# Designing a nanobody against a Nocardia recombinase domain

The target is a resolvase/invertase-type recombinase catalytic domain-containing protein from Nocardia.

Target sequence: MAALRPLMFGYLCDHLVDDPGHWEALIAETAAAEGFDLGEIFHERRLDNGLVPPQFLALIDALRRADAHVVAIPAGHLSGHAVPEMCLVDRLMDGAGTRIHEVRERSLAG

Starting nanobody, numbered sequentially along the chain: QVQLVESGGGLVQPGRSLRLSCAASGYDISGHFMAWYRQAPGKQRELVASITSYGYTIYADSVKGRFTISRDNGKNTVYLQMNSLKPEDTAVYYCNVGSPNYWGQGTQVTVSS

Modelled complex:
């Protein structure tokens, strides 16, 4: 019996990029390259309220329900929230047993 | 009161086509990740196709080139065009919104000689 592919989730802050659709494609390509199915991409569309970002909480819930352990996040997208980046990282690692796959655009010469 | 209602399934011969629809009510699908899964008897549910908030499409290897997912946000509906159907595509097909994790009741697709 062939095993089902494991799920990867994405977390993308739309307000930090010019083209969120481009980053969706990069996240999807990351999942495919690593042998995962993409289960959802959670989009933060605003920075507000000084609390844990709401789509980050939805991501944690989704990881737990799906028993998923990998999330693709563009570089820098856990920074700049009211909650420090290390607190968000701790929630992923402790709360969901999750590995973060940092997504980057390919580097060009210079 | 969120409902996802799949339709368009049926019994077809190999090589034929079907178009599945997933009509959503009580939930605006605009800006959300939508997916089609399928479950054959005695097997686990597997991802078939998904479409991201901004329209990027993703397919399972077994259906690439044969199936096309699309969405019409104005009709609050997601589609799965299934071409060149094979007996291995026989399954109940489910529409899904990943968060807050809503599922439809499914539509049967049977591909048989």
């Amino acid at each position: 019996m062939a095993a089902l592919r494991p799920l990867m989730f994405g977390y993308l802050c739309d307000h930090l990029v010019d083209d969120p659709g481009h980053w969706e494609a990069l996240i999807a390509e990351t999942a495919a390259a690593e042998g995962f199915d993409l289960g959802e991409i959670f989009h933060e569309r605003r920075l507000d309220n000084g609390l844990v970002p709401p789509q980050f909480l939805a991501l944690i819930d989704a990881l737990r329900r799906a028993d998923a352990h990998v999330v693709a996040i563009p570089a820098g997208h856990l920074s700049g929230h009211a909650v420090p980046e290390m607190c968000l990282v701790d929630r992923l690692m402790d709360g969901a047993g999750t590995r973060i796959h940092e997504v980057r655009e390919r580097s060009l010469a210079g | 009161q969120v409902q996802l209602v799949e339709s368009g399934g049926g019994l077809v011969q190999p090589g034929r086509s079907l178009r599945l629809s997933c009509a959503a009510s009580g939930y605006d699908i605009s800006g959300h990740f939508m997916a089609w899964y399928r479950q054959a008897p005695g097997k686990q549910r597997e991802l078939v196709a998904s479409i991201t908030s901004y329209g990027y499409t993703i397919y399972a290897d077994s259906v690439k080139g044969r199936f096309t997912i699309s969405r019409d946000n104005g009709k609050n509906t997601v589609y799965l065009q299934m071409n060149s159907l094979k007996p291995e595509d026989t399954a109940v097909y489910y529409c899904n919104v990943g968060s807050p994790n809503y599922w439809g009741q499914g539509t049967q697709v049977t591909v048989s000689s």

All structures and binding outcomes here are computed predictions, and none has been measured.

## 1. T52Y

Problem: Does T52Y, in CDR2, favour predicted binding or disfavour it?

Solution: It favours it, and this design becomes the reference. Thr52 hydrogen-bonds to the target's helical Glu24. Tyrosine gives up that bond but still packs there, reaches the target's Leu38 to Ile41, and bonds to the backbone of Leu38 and Gly39. That reach probably outweighs some packing lost elsewhere.

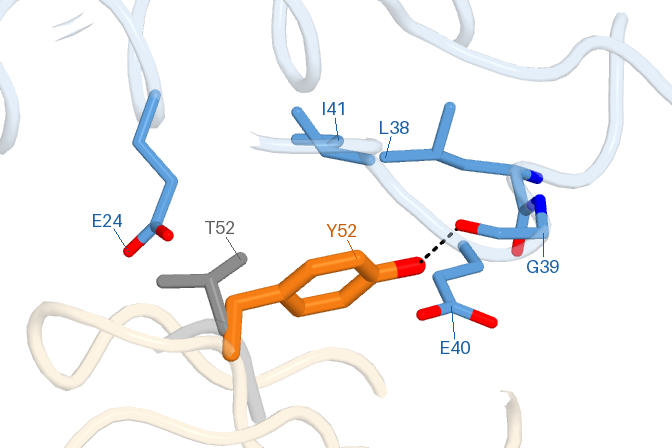
T52Y beside target Glu24 and Leu38 to Ile41, with the old side chain gray, the new one orange and target residues blue. Throughout, dashed lines are the polar contacts of just the one model drawn; the discussion ignores those that don't recur across predictions.

## 2. F33N

Problem: What is the net effect of F33N, in CDR1?

Solution: A net loss in predicted binding. Phe33 rests against the target's Gly39 and Glu40, which the smaller asparagine only grazes. The binder's Ser53 and Ser99 also lose hydrogen bonds. Here, asparagine seems to offer nothing in return for the ring.

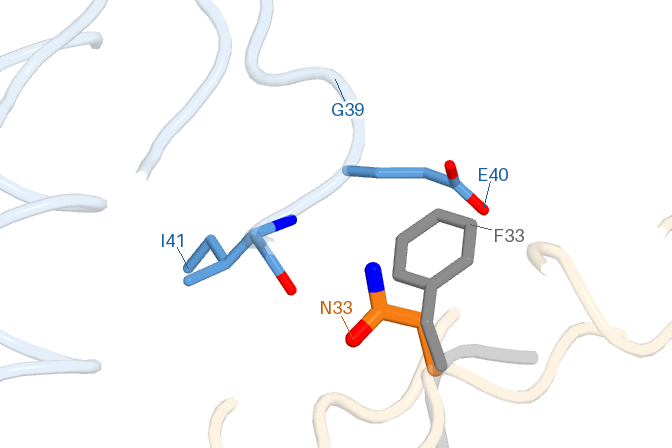
F33N with target Gly39, Glu40 and Ile41.

## 3. F33N and G98R

Problem: Is binding preserved, improved or reduced when F33N is joined by G98R in CDR3?

Solution: Greatly reduced, in the prediction. Asn33 and Arg98 both lie against the target's Glu40, which Gly98 hardly reached, but no salt bridge forms and the binder's Ser99 loses its hydrogen bonds to that glutamate. In this setting, arginine appears to deepen the loss from F33N.

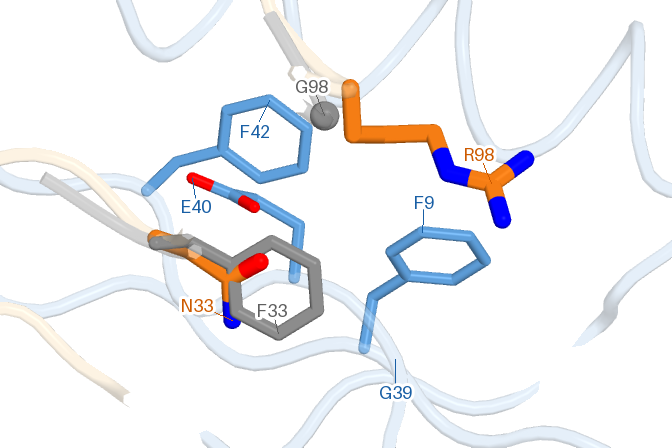
F33N and G98R with target Phe9, Gly39, Glu40 and Phe42.

## 4. S99R

Problem: What's the likely effect of S99R, in CDR3?

Solution: Likely a large loss in binding. Ser99 hydrogen-bonds to the target's Glu40. With arginine the pose shifts, and it instead forms a salt bridge with the target's Asp67 and hydrogen bonds around His69. These apparently cannot make up for leaving the original arrangement.

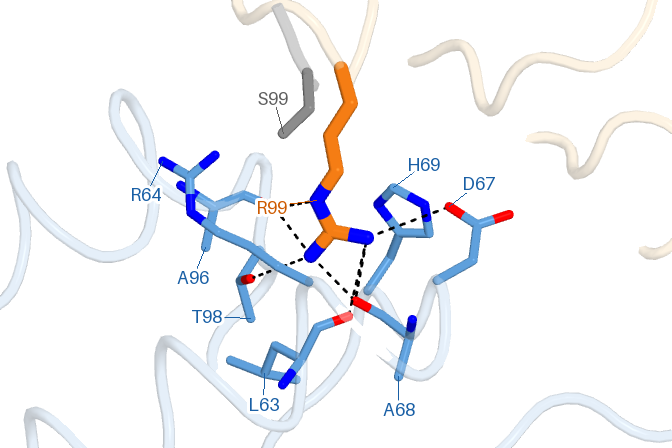
S99R with target Asp67, His69 and their neighbours, the old binder laid onto the new pose.

## 5. F33N and S99P

Problem: Does pairing F33N with S99P favour binding or disfavour it?

Solution: The prediction strongly disfavours it, and no reliable pose emerges. The pair removes both Phe33's ring and Ser99's hydrogen-bonding groups from beside the target's Glu40. Losing them together may be too much in this background.

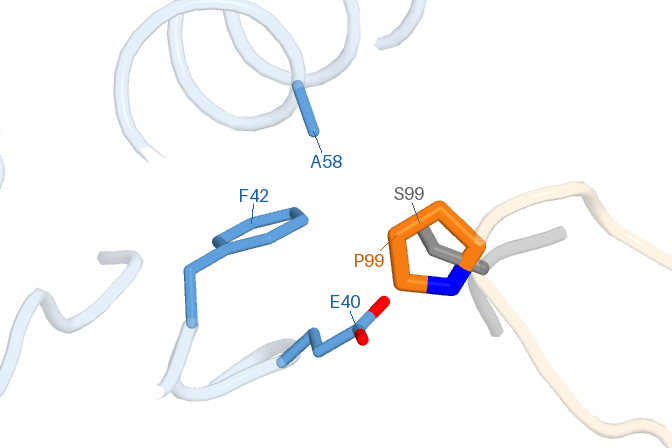
S99P with target Glu40, Phe42 and Ala58, the variant laid onto the earlier pose.

## 6. F33N, Y52T and G98R

Problem: What is the net effect of combining F33N, Y52T and G98R?

Solution: A net gain in predicted binding, so all three mutations enter the reference. Thr52 regains its bond to the target's Glu24. Asn33 and Arg98 now hydrogen-bond to the target backbone at Gly39 and Leu38 respectively, taking over from Tyr52. The binder's His32 and Asn33 also bond to Glu40.

This design differs from design 3 only at position 52. Tyrosine probably competes with Asn33 and Arg98 for the same target loop, while threonine leaves them room.

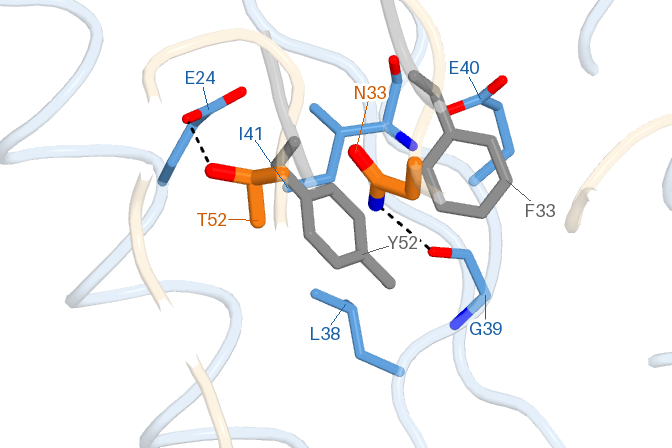
Y52T and F33N with target Glu24 and Leu38 to Ile41.

## 7. T52R

Problem: Is binding preserved, improved or reduced following T52R?

Solution: The model has it sharply reduced, with no dependable pose. Arginine might seem a natural partner for the target's Glu24, but it replaces Thr52's compact hydrogen bond with a long, charged side chain that may not fit here.

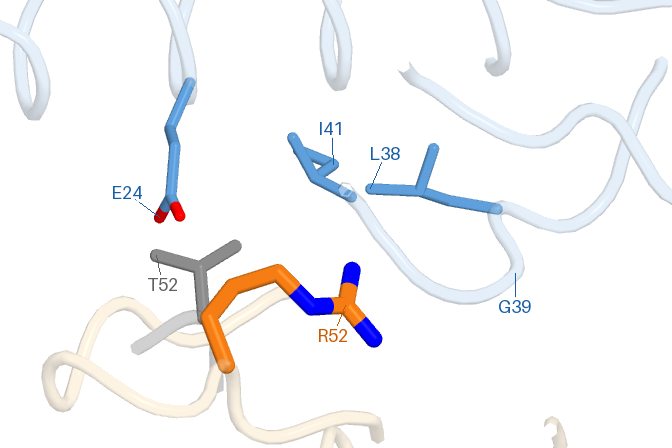
T52R with target Glu24, Leu38, Gly39 and Ile41.

## 8. G31D

Problem: What's the likely effect of G31D, in CDR1?

Solution: Likely no real change in binding, and the reference keeps glycine. Gly31 scarcely meets the target, whereas aspartate forms a salt bridge with the target's Arg45. Meanwhile, the binder's Ser53 loses its backbone bond to Glu24, which may cancel the benefit.

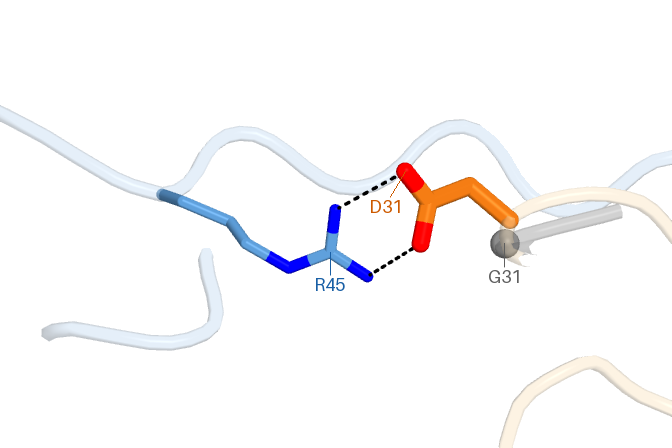
G31D with target Arg45.

## 9. S99P and N101D

Problem: Do S99P and N101D, both in CDR3, favour binding or disfavour it?

Solution: They favour it in the prediction, and both join the reference. Ser99 now merely leans on the target's Glu40, so proline has no hydrogen bond to forfeit. Pro99 packs against Gly39 and makes a backbone-to-backbone bond with Glu40. Asn101 has no steady partner, but Asp101 forms a salt bridge with the target's Arg65.

The binder's Pro100 also settles onto the target's hydrophobic Leu7 and Phe9, although Arg98 ends up near the like-charged Arg65. Loop stiffening and charge pairing may both help, and neither mutation can be credited alone.

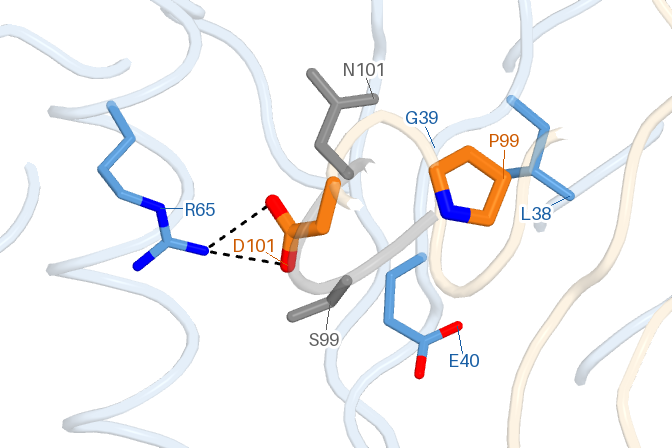
S99P and N101D with target Leu38, Gly39, Glu40 and Arg65, the old binder laid onto the new pose.

## 10. D101E

Problem: What is the net effect of D101E?

Solution: No net effect on binding is predicted, so Asp101 stays. The longer glutamate keeps the salt bridge with the target's Arg65, suggesting that either acid serves. The binder's Arg98 no longer sits close to Arg65, but this brings no evident benefit.

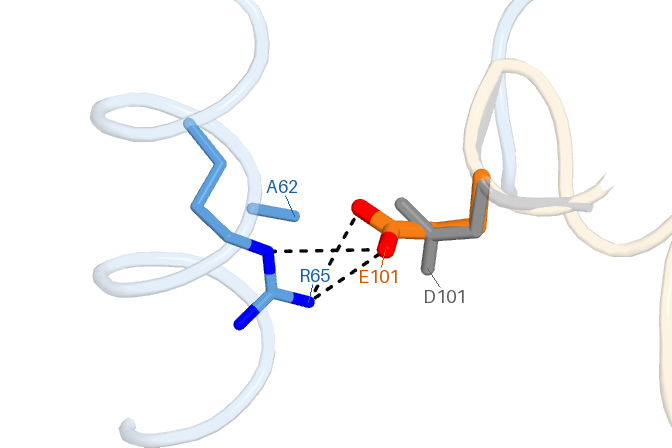
D101E with target Ala62 and Arg65.

## 11. Y54K

Problem: Is binding preserved, improved or reduced following Y54K, in CDR2?

Solution: Predicted binding is greatly reduced, and the pose becomes uncertain. Tyr54 hydrogen-bonds to the target's Asp14 and lies across Pro20, Gly21, Glu24 and His43. Lysine could complement the acids, but presumably cannot replace the broad ring.

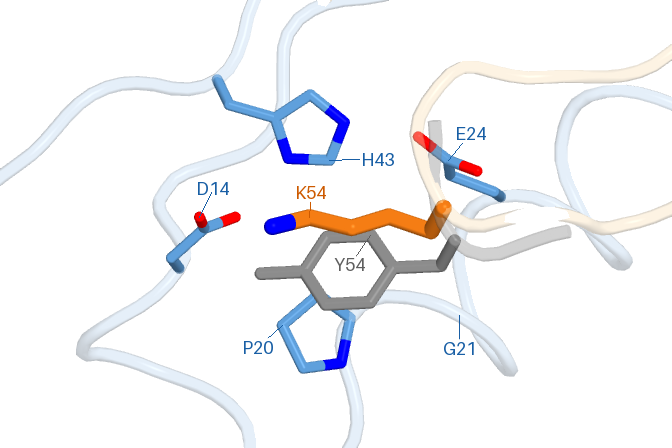
Y54K with target Asp14, Pro20, Gly21, Glu24 and His43.

## 12. T52D

Problem: What's the likely effect of T52D?

Solution: Likely a large loss in binding, with no trustworthy pose. Threonine's hydroxyl can donate a hydrogen bond to the target's Glu24, whereas aspartate would probably repel it. Since arginine also fares badly, this position seems to prefer an uncharged side chain.

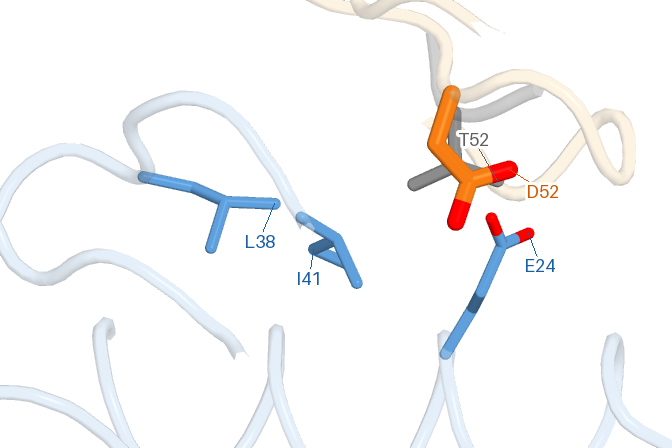
T52D with target Glu24, Leu38 and Ile41, the variant laid onto the earlier pose.

## 13. Y54N and Y56L

Problem: Do Y54N and Y56L, both in CDR2, favour binding or disfavour it?

Solution: They strongly disfavour predicted binding. Asn54 hydrogen-bonds to the target's Glu24 and His43, but lacks tyrosine's contacts with Asp14, Pro20 and Gly21. Leu56 touches Glu24 and Ala25, where Tyr56 covers Ala25 and Ala28. The binder's His32 also lets go of Glu40. Poorer coverage of the helix is a plausible cause, though the mutations' shares cannot be separated.

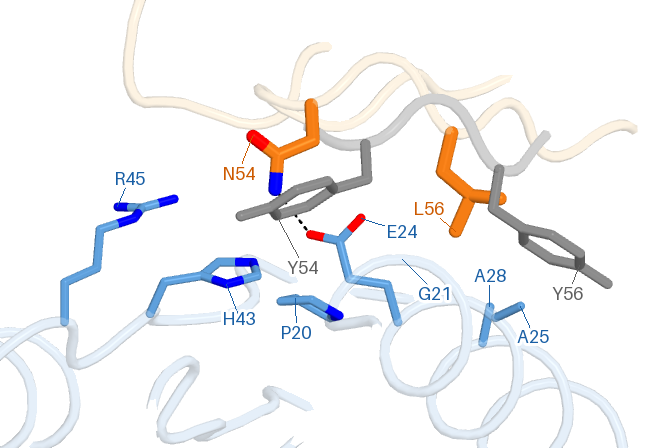
Y54N and Y56L with target Pro20, Gly21, Glu24, Ala25, Ala28 and His43.

## 14. T52R, S53A and Y56F

Problem: What is the net effect of T52R, S53A and Y56F?

Solution: A large net loss in computed binding, without a reliable pose. Alanine lacks the hydroxyl with which Ser53 bonds to the target's Glu24 and His43, while phenylalanine retains a ring that could cover Ala25 and Ala28. T52R alone already unsettles the complex, so we learn little about the other two.

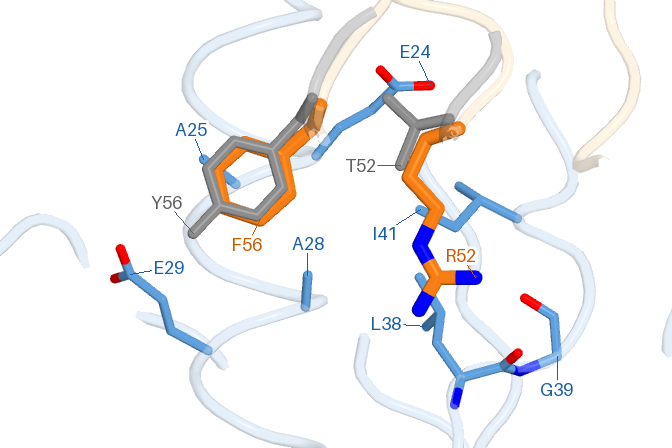
T52R and Y56F with target Glu24, Ala25, Ala28 and nearby residues, the variant laid onto the earlier pose.

## 15. Y54T and R98H

Problem: Is binding preserved, improved or reduced following Y54T and R98H?

Solution: Severely reduced, according to the model, which finds no convincing pose. Threonine is probably too short to span the target's Asp14 and His43 as Tyr54 does. Histidine might ease repulsion from the target's Arg65, but could sacrifice Arg98's packing on Glu40. Either mutation may contribute.

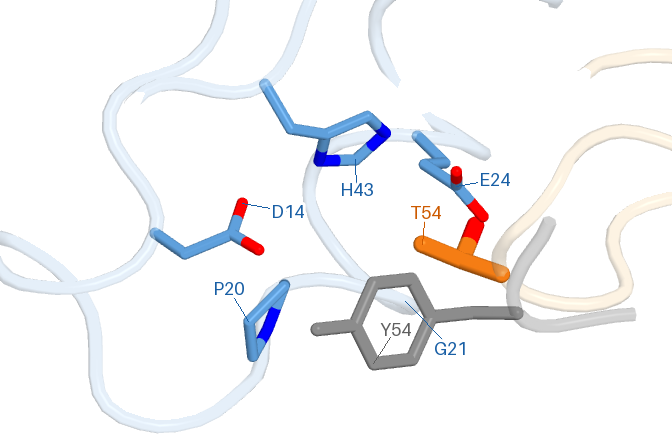
Y54T with target Asp14, Pro20, Gly21, Glu24 and His43, the variant laid onto the earlier pose.

## 16. Y56N, P99D and P100D

Problem: What's the likely effect of Y56N, P99D and P100D?

Solution: Likely a large loss in binding, and no pose can be trusted. Asparagine removes the ring from the target's Ala25 and Ala28. In the reference pose, Asp99 would sit near the target's acidic Glu40, and Asp100 would face nonpolar Leu7, Phe9 and Ala66. Any of these mismatches could be responsible.

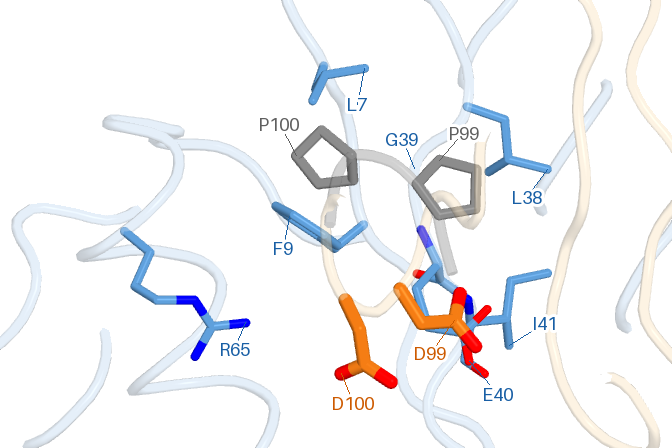
P99D and P100D with target Leu7, Phe9, Leu38 to Ile41 and Arg65, the variant laid onto the earlier pose.

## What this target wants

Design 9 is the best overall, carrying F33N, G98R, S99P and N101D. Its modelled interface is confident, and it is predicted to bind far better than the starting nanobody.

Final sequence: QVQLVESGGGLVQPGRSLRLSCAASGYDISGHNMAWYRQAPGKQRELVASITSYGYTIYADSVKGRFTISRDNGKNTVYLQMNSLKPEDTAVYYCNVRPPDYWGQGTQVTVSS

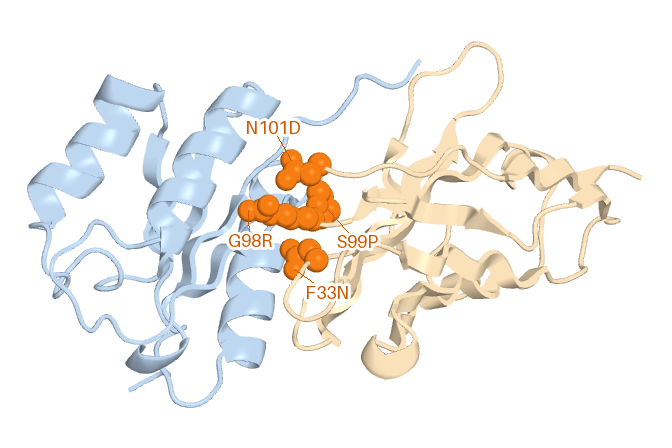
The final complex, with the target pale blue, the binder pale orange and side chains that differ from the start as orange spheres.

In CDR2, the predictions favour small hydroxyl side chains, Thr52 and Ser53, against the target's Glu24, with tyrosines at 54 and 56 covering the surrounding helix. The evidence is most direct for binder positions 52 and 54.

Along the target's Leu38 to Glu40 loop, they favour the binder's His32, Asn33 and Pro99 as hydrogen-bonding partners, with Arg98 packed alongside. Asn33 and Arg98 pay off with threonine at 52, but not with tyrosine. Further along CDR3, they favour nonpolar Pro100 against the target's Leu7 and Phe9, and either acid at 101 facing Arg65.

They argue against a charge at binder position 52, loss of the ring at 54, and arginine at 99, tested only alongside Tyr52. Acids at 99 and 100 are suspect, though never tested alone. An added salt bridge does not by itself improve predicted binding: the designs that fare best fit the target's helix and loop together.